Designing a nanobody against an acyl carrier protein

The target, acyl carrier protein from Pseudoramibacter alactolyticus: MDVMERLGDLIGENYNLDHVELREDTRLIEDLHLDSLDMVEMVVEIEDAFDIVIPEEKMEAMENIGDVVGVIEALSGK

The starting binder, a 126-residue nanobody: QVQLVESGGGLVQAGGSLRLSCAVSGRTDSIEYVGWFRQAPGKEREFVAGIYASDGLTYVADSAKGRFTISRDNAKNSVYLQMDSLKPEDTALYYCAATRTSGIRRVQNEDGMDYWGQGTQVTVSS

A model of the two together, with the target as the first chain:
């Protein structure tokens, strides 16, 4: 299962968004309404699910789903 | 000062449908989000579905997925919960609630709501 698909499953299940099709250009704050605490909590969930550690500067630079996918791919050894 | 008035509850047979309405009045220009919660006897109040005023994004709990649809009519300052394929376990007191804040987790938690209606009873018979 690719990173985009796994990420979509995680977000859909954890945030009651299974009915919403997430796209790479879907914005975390503007489209999904994440606040600063939501961002931190989402990052922790991603770190656990993908067995990675996301540096703060990468977290602060993430604006959309595509950015999240890119960070996961880079830190997962690919 | 915001007032929420639910209507549309009642008794329905399993497999049936109901449409709940939440009329929002008062100083409504600051309301960011309206949600539906429900409380069955002896259980804690739980999130069902909610909708943002600005862009219409919705959240729908697993228990309601595929069966309930939330929508809004900004001209009437109203939010609707269309409930289809009703089951006896849907029996509960249904509340609408509203908040001036955002935040994907906060708005799906009863503690994140600023205003509450008094609730409308939905009873689904087998």
């Amino acid at each position: 299962m690719d990173v985009m698909e796994r990420l979509g499953d995680l977000i859909g299940e954890n945030y009651n968004l299974d009915h919403v099709e997430l796209r790479e250009d879907t914005r975390l704050i503007e489209d999904l309404h994440l606040d600063s605490l939501d961002m931190v909590e989402m990052v922790v969930e991603i770190e656990d699910a993908f067995d990675i550690v996301i540096p703060e500067e990468k977290m602060e630079a993430m604006e959309n789903i595509g950015d999240v996918v890119g960070v996961i791919e880079a830190l997962s050894g690919k | 000062q915001v007032q929420l008035v639910e209507s549309g509850g009642g008794l329905v047979q399993a497999g049936g449908s109901l449409r709940l309405s939440c009329a929002v009045s008062g100083r409504t220009d600051s309301i960011e989000y309206v949600g539906w919660f429900r409380q069955a006897p002896g259980k804690e109040r739980e999130f069902v579905a909610g909708i943002y005023a600005s862009d219409g994004l919705t959240y729908v709990a697993d228990s309601a997925k595929g069966r309930f649809t939330i929508s809004r009519d900004n001209a009437k300052n109203s939010v609707y919960l269309q409930m289809d394929s009703l089951k006896p376990e849907d029996t509960a007191l249904y509340y609408c609630a509203a908040t001036r804040t955002s935040g994907i987790r906060r708005v799906q938690n009863e503690d994140g709501m600023d205003y509450w209606g008094q609730g409308t009873q939905v009873t689904v018979s087998s």

The site is an acidic patch of the target, built from helical N14, Y15, E30–L32, D38, E41 and E45 and the loop stretches N16–V20 and H33–D35. Numbering runs sequentially along each chain, without an antibody scheme. Each candidate is made from, and compared with, the best design so far, called the template. Every structure and every effect of a substitution is inferred by computation, and none is measured.

1. Q: In the model, does D111G tighten or loosen the complex? A: It loosens it greatly. The binder's D111, in CDR3, has no lasting contact with the target, and neither does glycine. Yet in CDR2, L57 loses its packing against target L32 and H33, and Y59 loses its hydrogen bond to the target's L32 backbone. A flexible glycine may unsettle the binding loops from a distance. The starting design remains the template.

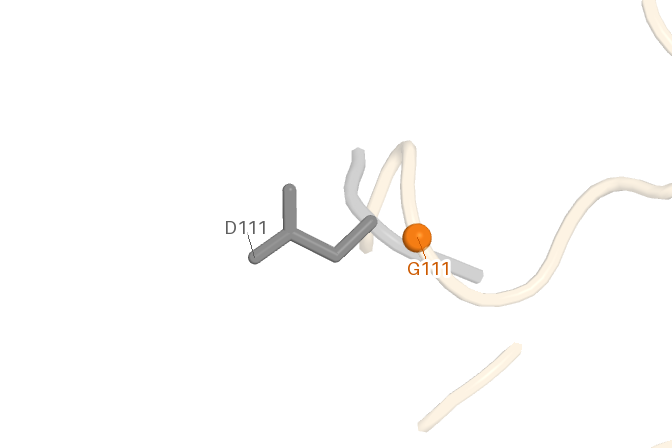
D111G, with no target residue near enough to draw; close-ups show old side chains in gray, new ones in orange and target residues in blue. Each close-up shows one of several predicted models, with close polar atoms joined by dashes; the text follows the consensus of the predictions, so the two can differ.

2. Q: Is Y59F/G103A/I104V likely to harm binding? A: Yes, the predicted harm is large. In CDR2, F59 packs against target N16, L17 and H19 but lacks the hydroxyl that bonded to the L32 backbone. In CDR3, A103 rests on target D35. The shorter V104 keeps target Y15 and its backbone pairing with H33 but loses L34 and D38. Binder L57's packing and T58's side-chain bond to target H19 also go. The blame cannot be assigned to one substitution.

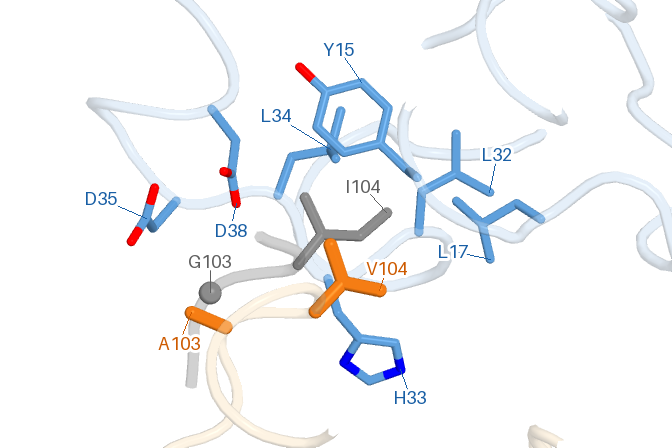
I104V and G103A beside target Y15, H33, L34, D35 and D38.

3. Q: Does D55K/T58V/R106F push predicted affinity up or down? A: Far down, and the model can no longer place the binder reliably. In the template's CDR2, D55 hydrogen-bonds to target H33 and T58 to target H19; R106, in CDR3, has no stable partner. Lysine cannot accept a hydrogen bond as aspartate does, and valine lacks threonine's hydroxyl, so either could contribute.

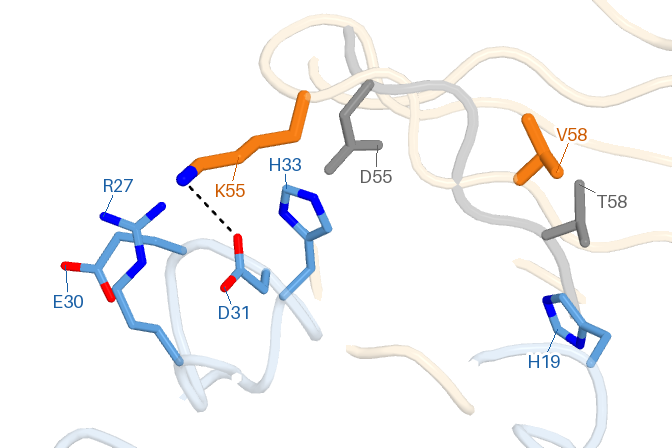
D55K and T58V near target H19, E30, D31 and H33.

4. Q: Would dropping N109S from the panel mean missing a better binder? A: No; predicted binding declines sharply, and the docking becomes uncertain. The binder's N109, in CDR3, makes no regular contact with the target, so the contacts do not explain this result.

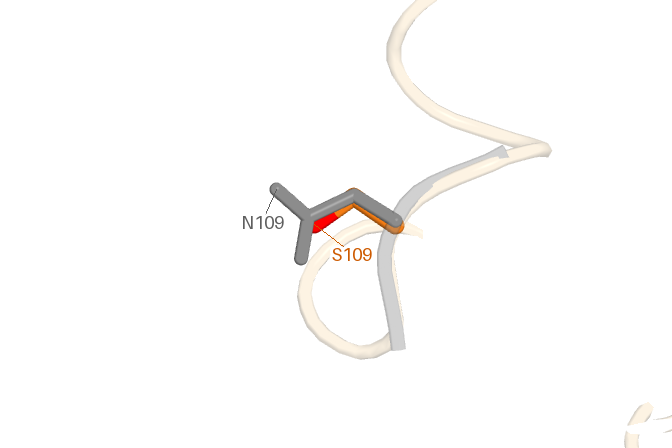
N109S, with no target residue close enough to show.

5. Q: If G103L were built, would it beat the template at binding the target? A: Probably not; it is predicted to fall far short, with no dependable binding geometry. The binder's G103 only grazes target H33, D35 and D38, but it directly precedes I104, whose backbone bonds to target H33 and D38. Leucine may crowd that approach or restrict a bend that glycine allows.

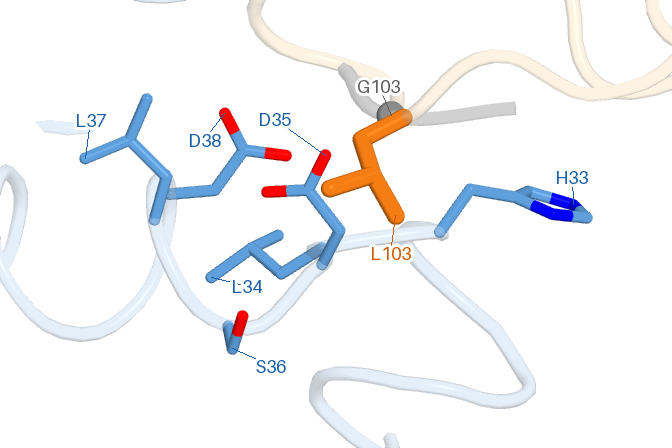
G103L laid onto the template's pose, beside target H33, L34, D35 and D38.

6. Q: Does I104R/R106I/Q108Y tighten or loosen the modelled complex? A: It loosens it severely, leaving no convincing arrangement. All three positions lie in CDR3. The binder's I104 packs against target Y15, L34 and D38, and Q108 hydrogen-bonds to target N16 and the Y15 backbone, while R106 has no steady role there. A charge in a partly hydrophobic niche and a bulky ring in place of an amide are both plausible causes.

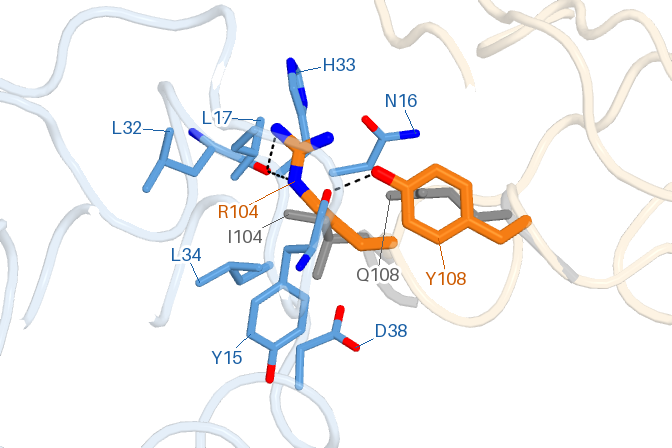
I104R and Q108Y near target Y15, N16, H33, L34 and D38.

7. Q: Is L57A likely to be harmful to binding? A: Yes, very harmful by prediction, and the binder's position becomes unclear. Its L57, in CDR2, lies against target L32 and H33. Alanine's methyl group probably cannot reach far enough to bury that surface.

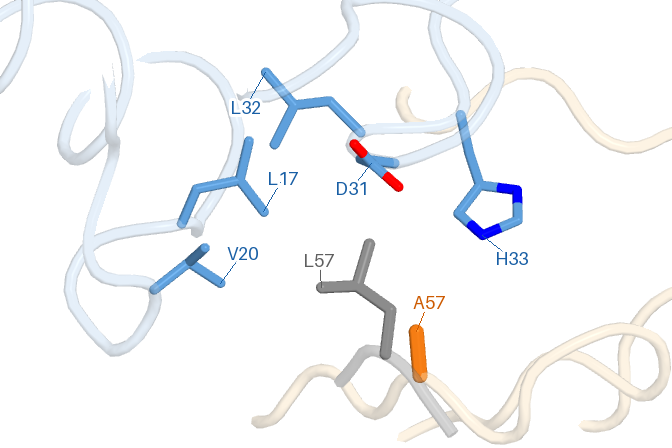
L57A facing target L17, V20, L32 and H33.

8. Q: Which way does R106N move the computed affinity? A: Steeply down, with no trustworthy docking. The binder's R106 holds no target residue consistently, so no lost contact accounts for this. Its positive charge might attract the acidic target at a distance, or the residue might support CDR3. This substitution alone shows that the loss of R106 could have contributed in candidates 3 and 6.

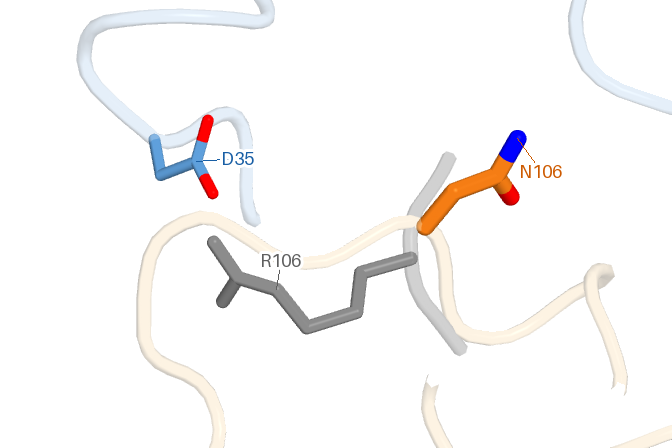
R106N superposed on the template's pose, near target D35.

9. Q: Would leaving out G103R mean missing a better binder? A: No; expected binding falls heavily, and the model settles on no clear complex. Arginine might seem a good match for the nearby target D35 and D38. With leucine also faring badly here, room or backbone freedom probably matters more than charge.

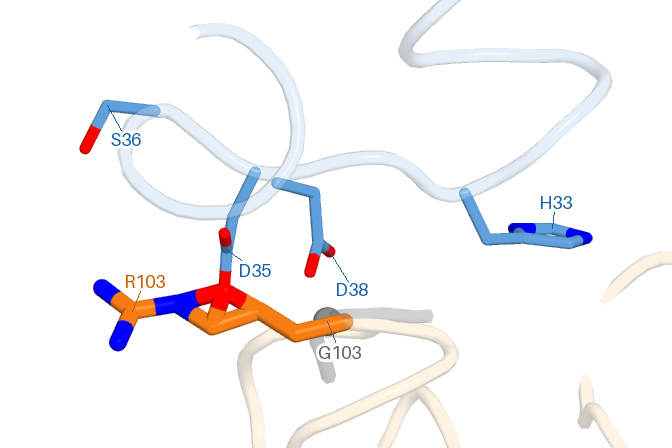
G103R beside target H33, D35, S36 and D38.

10. Q: Assuming L57V were built, would it outbind the template? A: Probably not; the prediction is far weaker and the placement unreliable. Valine keeps the binder's position 57 hydrophobic, but it is shorter than leucine and branches nearer the backbone. Together with alanine's result, this suggests that packing on target L32 takes reach as well as nonpolar character.

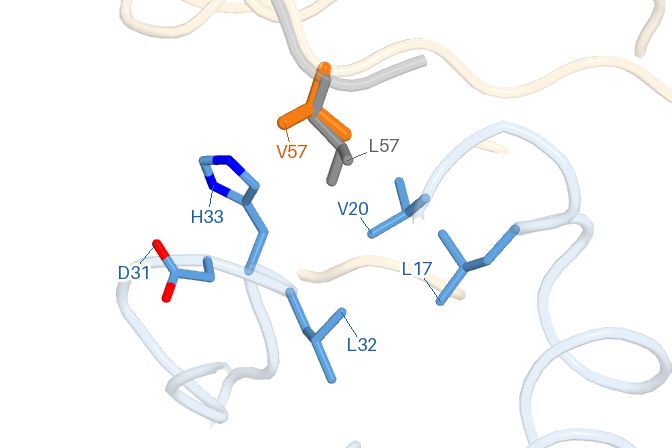
L57V facing target L17, V20, L32 and H33.

11. Q: In the model, does L57Q/Y59W/G103D tighten or loosen the complex? A: It loosens it greatly, and no credible binding mode emerges. Glutamine makes the binder's contact with target L32 polar. Tryptophan enlarges the ring that sat on target L17 and removes its hydroxyl. Aspartate brings negative charge near target D35 and D38. Any of these could be responsible.

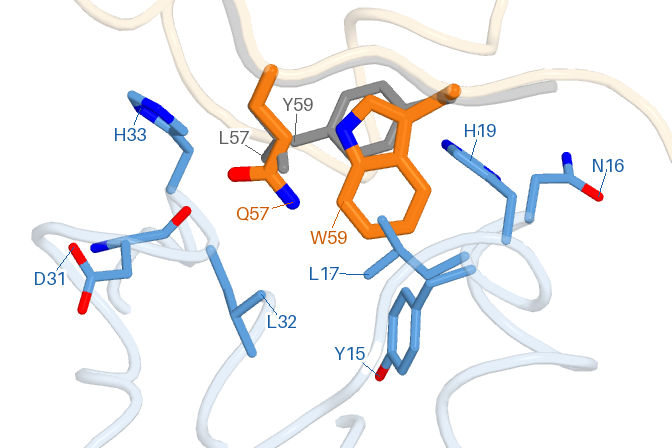
Y59W and L57Q laid onto the template's pose, near target N16, L17, L32 and H33.

12. Q: Is Y52Q/D55A/G103D likely to harm binding? A: Yes, the expected loss is large, and the binder's orientation is uncertain. In CDR2, Y52 packs on target H33 and D55 hydrogen-bonds to it; the substitutions remove both the ring and the polar group. G103D is present again, however, so the case for these H33 contacts is only suggestive.

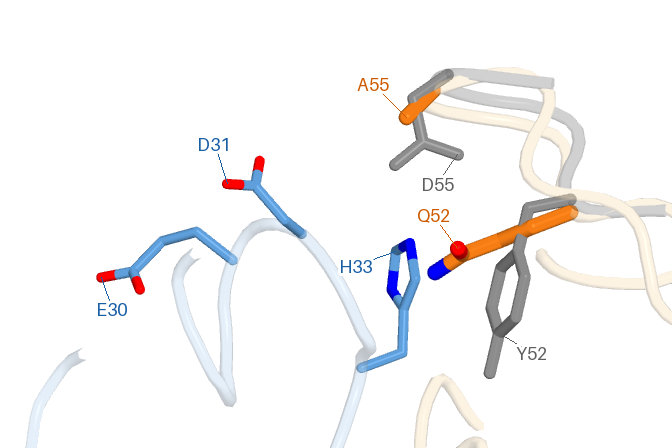
D55A and Y52Q superposed on the template's pose, near target E30, D31 and H33.

13. Q: Does S30G/D55N/Y59Q push predicted affinity up or down? A: Up, and this candidate becomes the template. The binder's position 30, in CDR1, has no lasting target contact before or after. N55 keeps the hydrogen bond to target H33 and adds one to the D31 backbone; a neutral amide can donate as well as accept, and may sit more easily near target E30 and D31. Q59 trades tyrosine's contacts with target L17 and L32 for packing on N16 and a bond to the Y15 backbone. Binder L57 leaves target H33 and gains L17 and V20, while T58 shifts its bonds from target H19 to the D18 backbone. No single substitution can claim the gain.

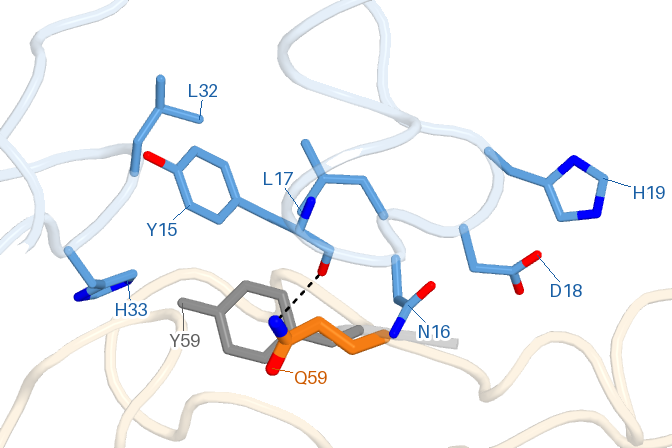
Y59Q among target Y15, N16, L17, H19 and L32.

14. Q: Would dropping E32L/Y52M/T58K mean missing a better binder? A: No; computed binding declines sharply from the new template, with no well-defined docking. The binder's E32, in CDR1, only brushes target H33, whereas Y52 packs against it and T58 bonds to the target's D18 backbone. Losing the flat ring or the short hydroxyl side chain could matter, but the effects are not separated.

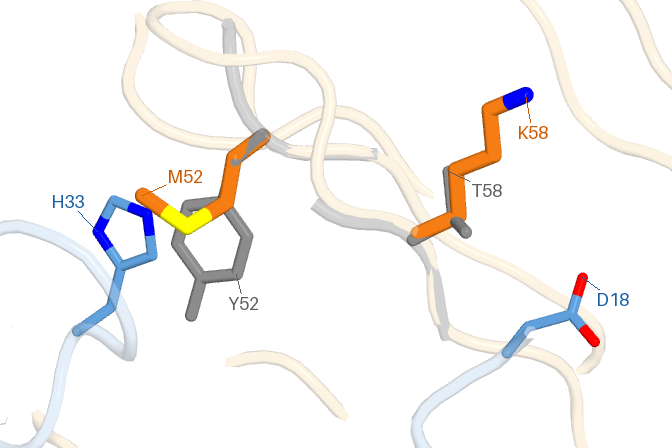
T58K and Y52M laid onto the template's pose, near target D18 and H33.

15. Q: If T58Y/I104F/N109G were built, would it beat the template? A: Probably not; it is predicted to bind much more weakly, and its placement is doubtful. Large rings replace the binder's T58, beside target D18, and I104, among target Y15, L34 and D38, and may fit neither spot. N109 also proved sensitive on its own in candidate 4, so the cause stays open.

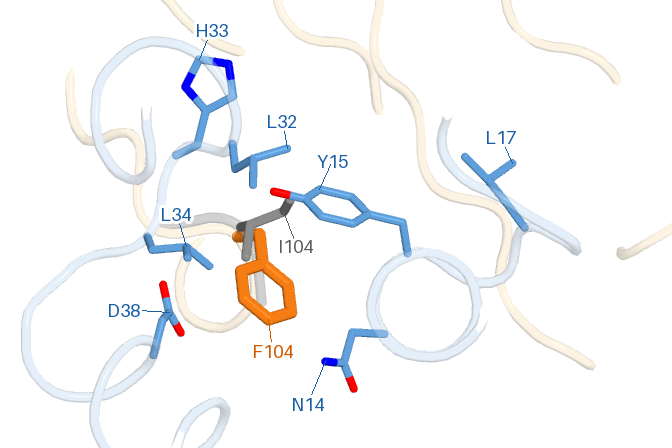
I104F among target Y15, L17, H33, L34 and D38.

16. Q: Does T101S tighten or loosen the modelled complex? A: It tightens it, and the substitution is kept. Neither threonine nor serine at this CDR3 position contacts the target steadily. Elsewhere, binder N55 gains packing on target H33, T58 returns from target D18 to H19, and V60 loses its packing on D18. Removing a methyl group may let the loops settle differently, though the contacts do not show how.

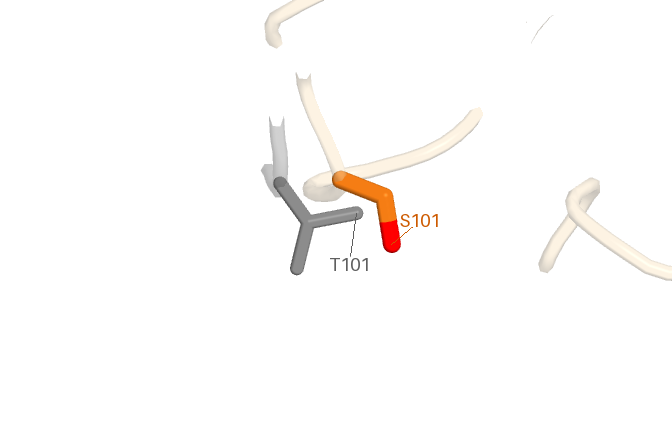
T101S, with no target residue near enough to draw.

The best design carries S30G/D55N/Y59Q/T101S. It is predicted to bind far better than the start, with a confidently modelled interface.

Its sequence: QVQLVESGGGLVQAGGSLRLSCAVSGRTDGIEYVGWFRQAPGKEREFVAGIYASNGLTQVADSAKGRFTISRDNAKNSVYLQMDSLKPEDTALYYCAATRSSGIRRVQNEDGMDYWGQGTQVTVSS

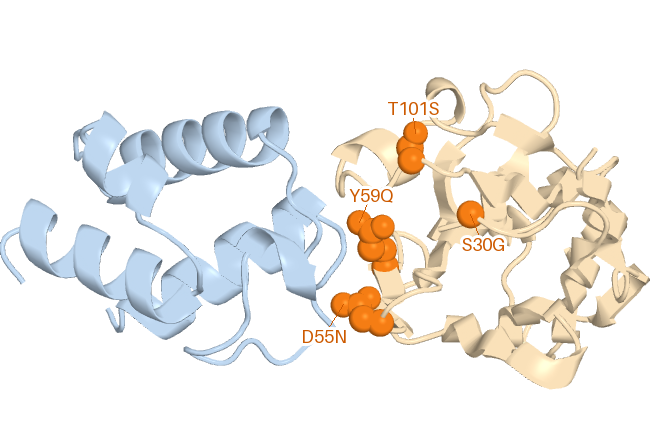
The whole final complex, with the target pale blue, the binder pale orange and side chains that differ from the start as orange spheres.

For this target, the predictions favor hydrophobic anchors surrounded by polar contacts. Binder position 57 suits leucine, covering target L17, V20 and L32. Position 104 suits isoleucine, packing on target Y15, L17, L34 and D38, although its replacements were tried only in combinations. The binder's Y52 ring and N55 amide hold target H33, the Q59 and Q108 amides meet target N16, and T58's hydroxyl bonds to target H19.

Positive charge appears at binder R105, paired with target E41 and E45, and at framework K65, paired with target D18. Framework F47 and V60 also touch target N16. None of these four was varied, so their importance is inferred from contacts alone.

The predictions argue against shortening L57, replacing G103 with a bulky side chain, or assuming that added positive charge will suit an acidic target. Away from direct contact, they favor serine at 101 and keeping R106, N109 and D111, so CDR3 positions that seem idle should not be treated as free to change.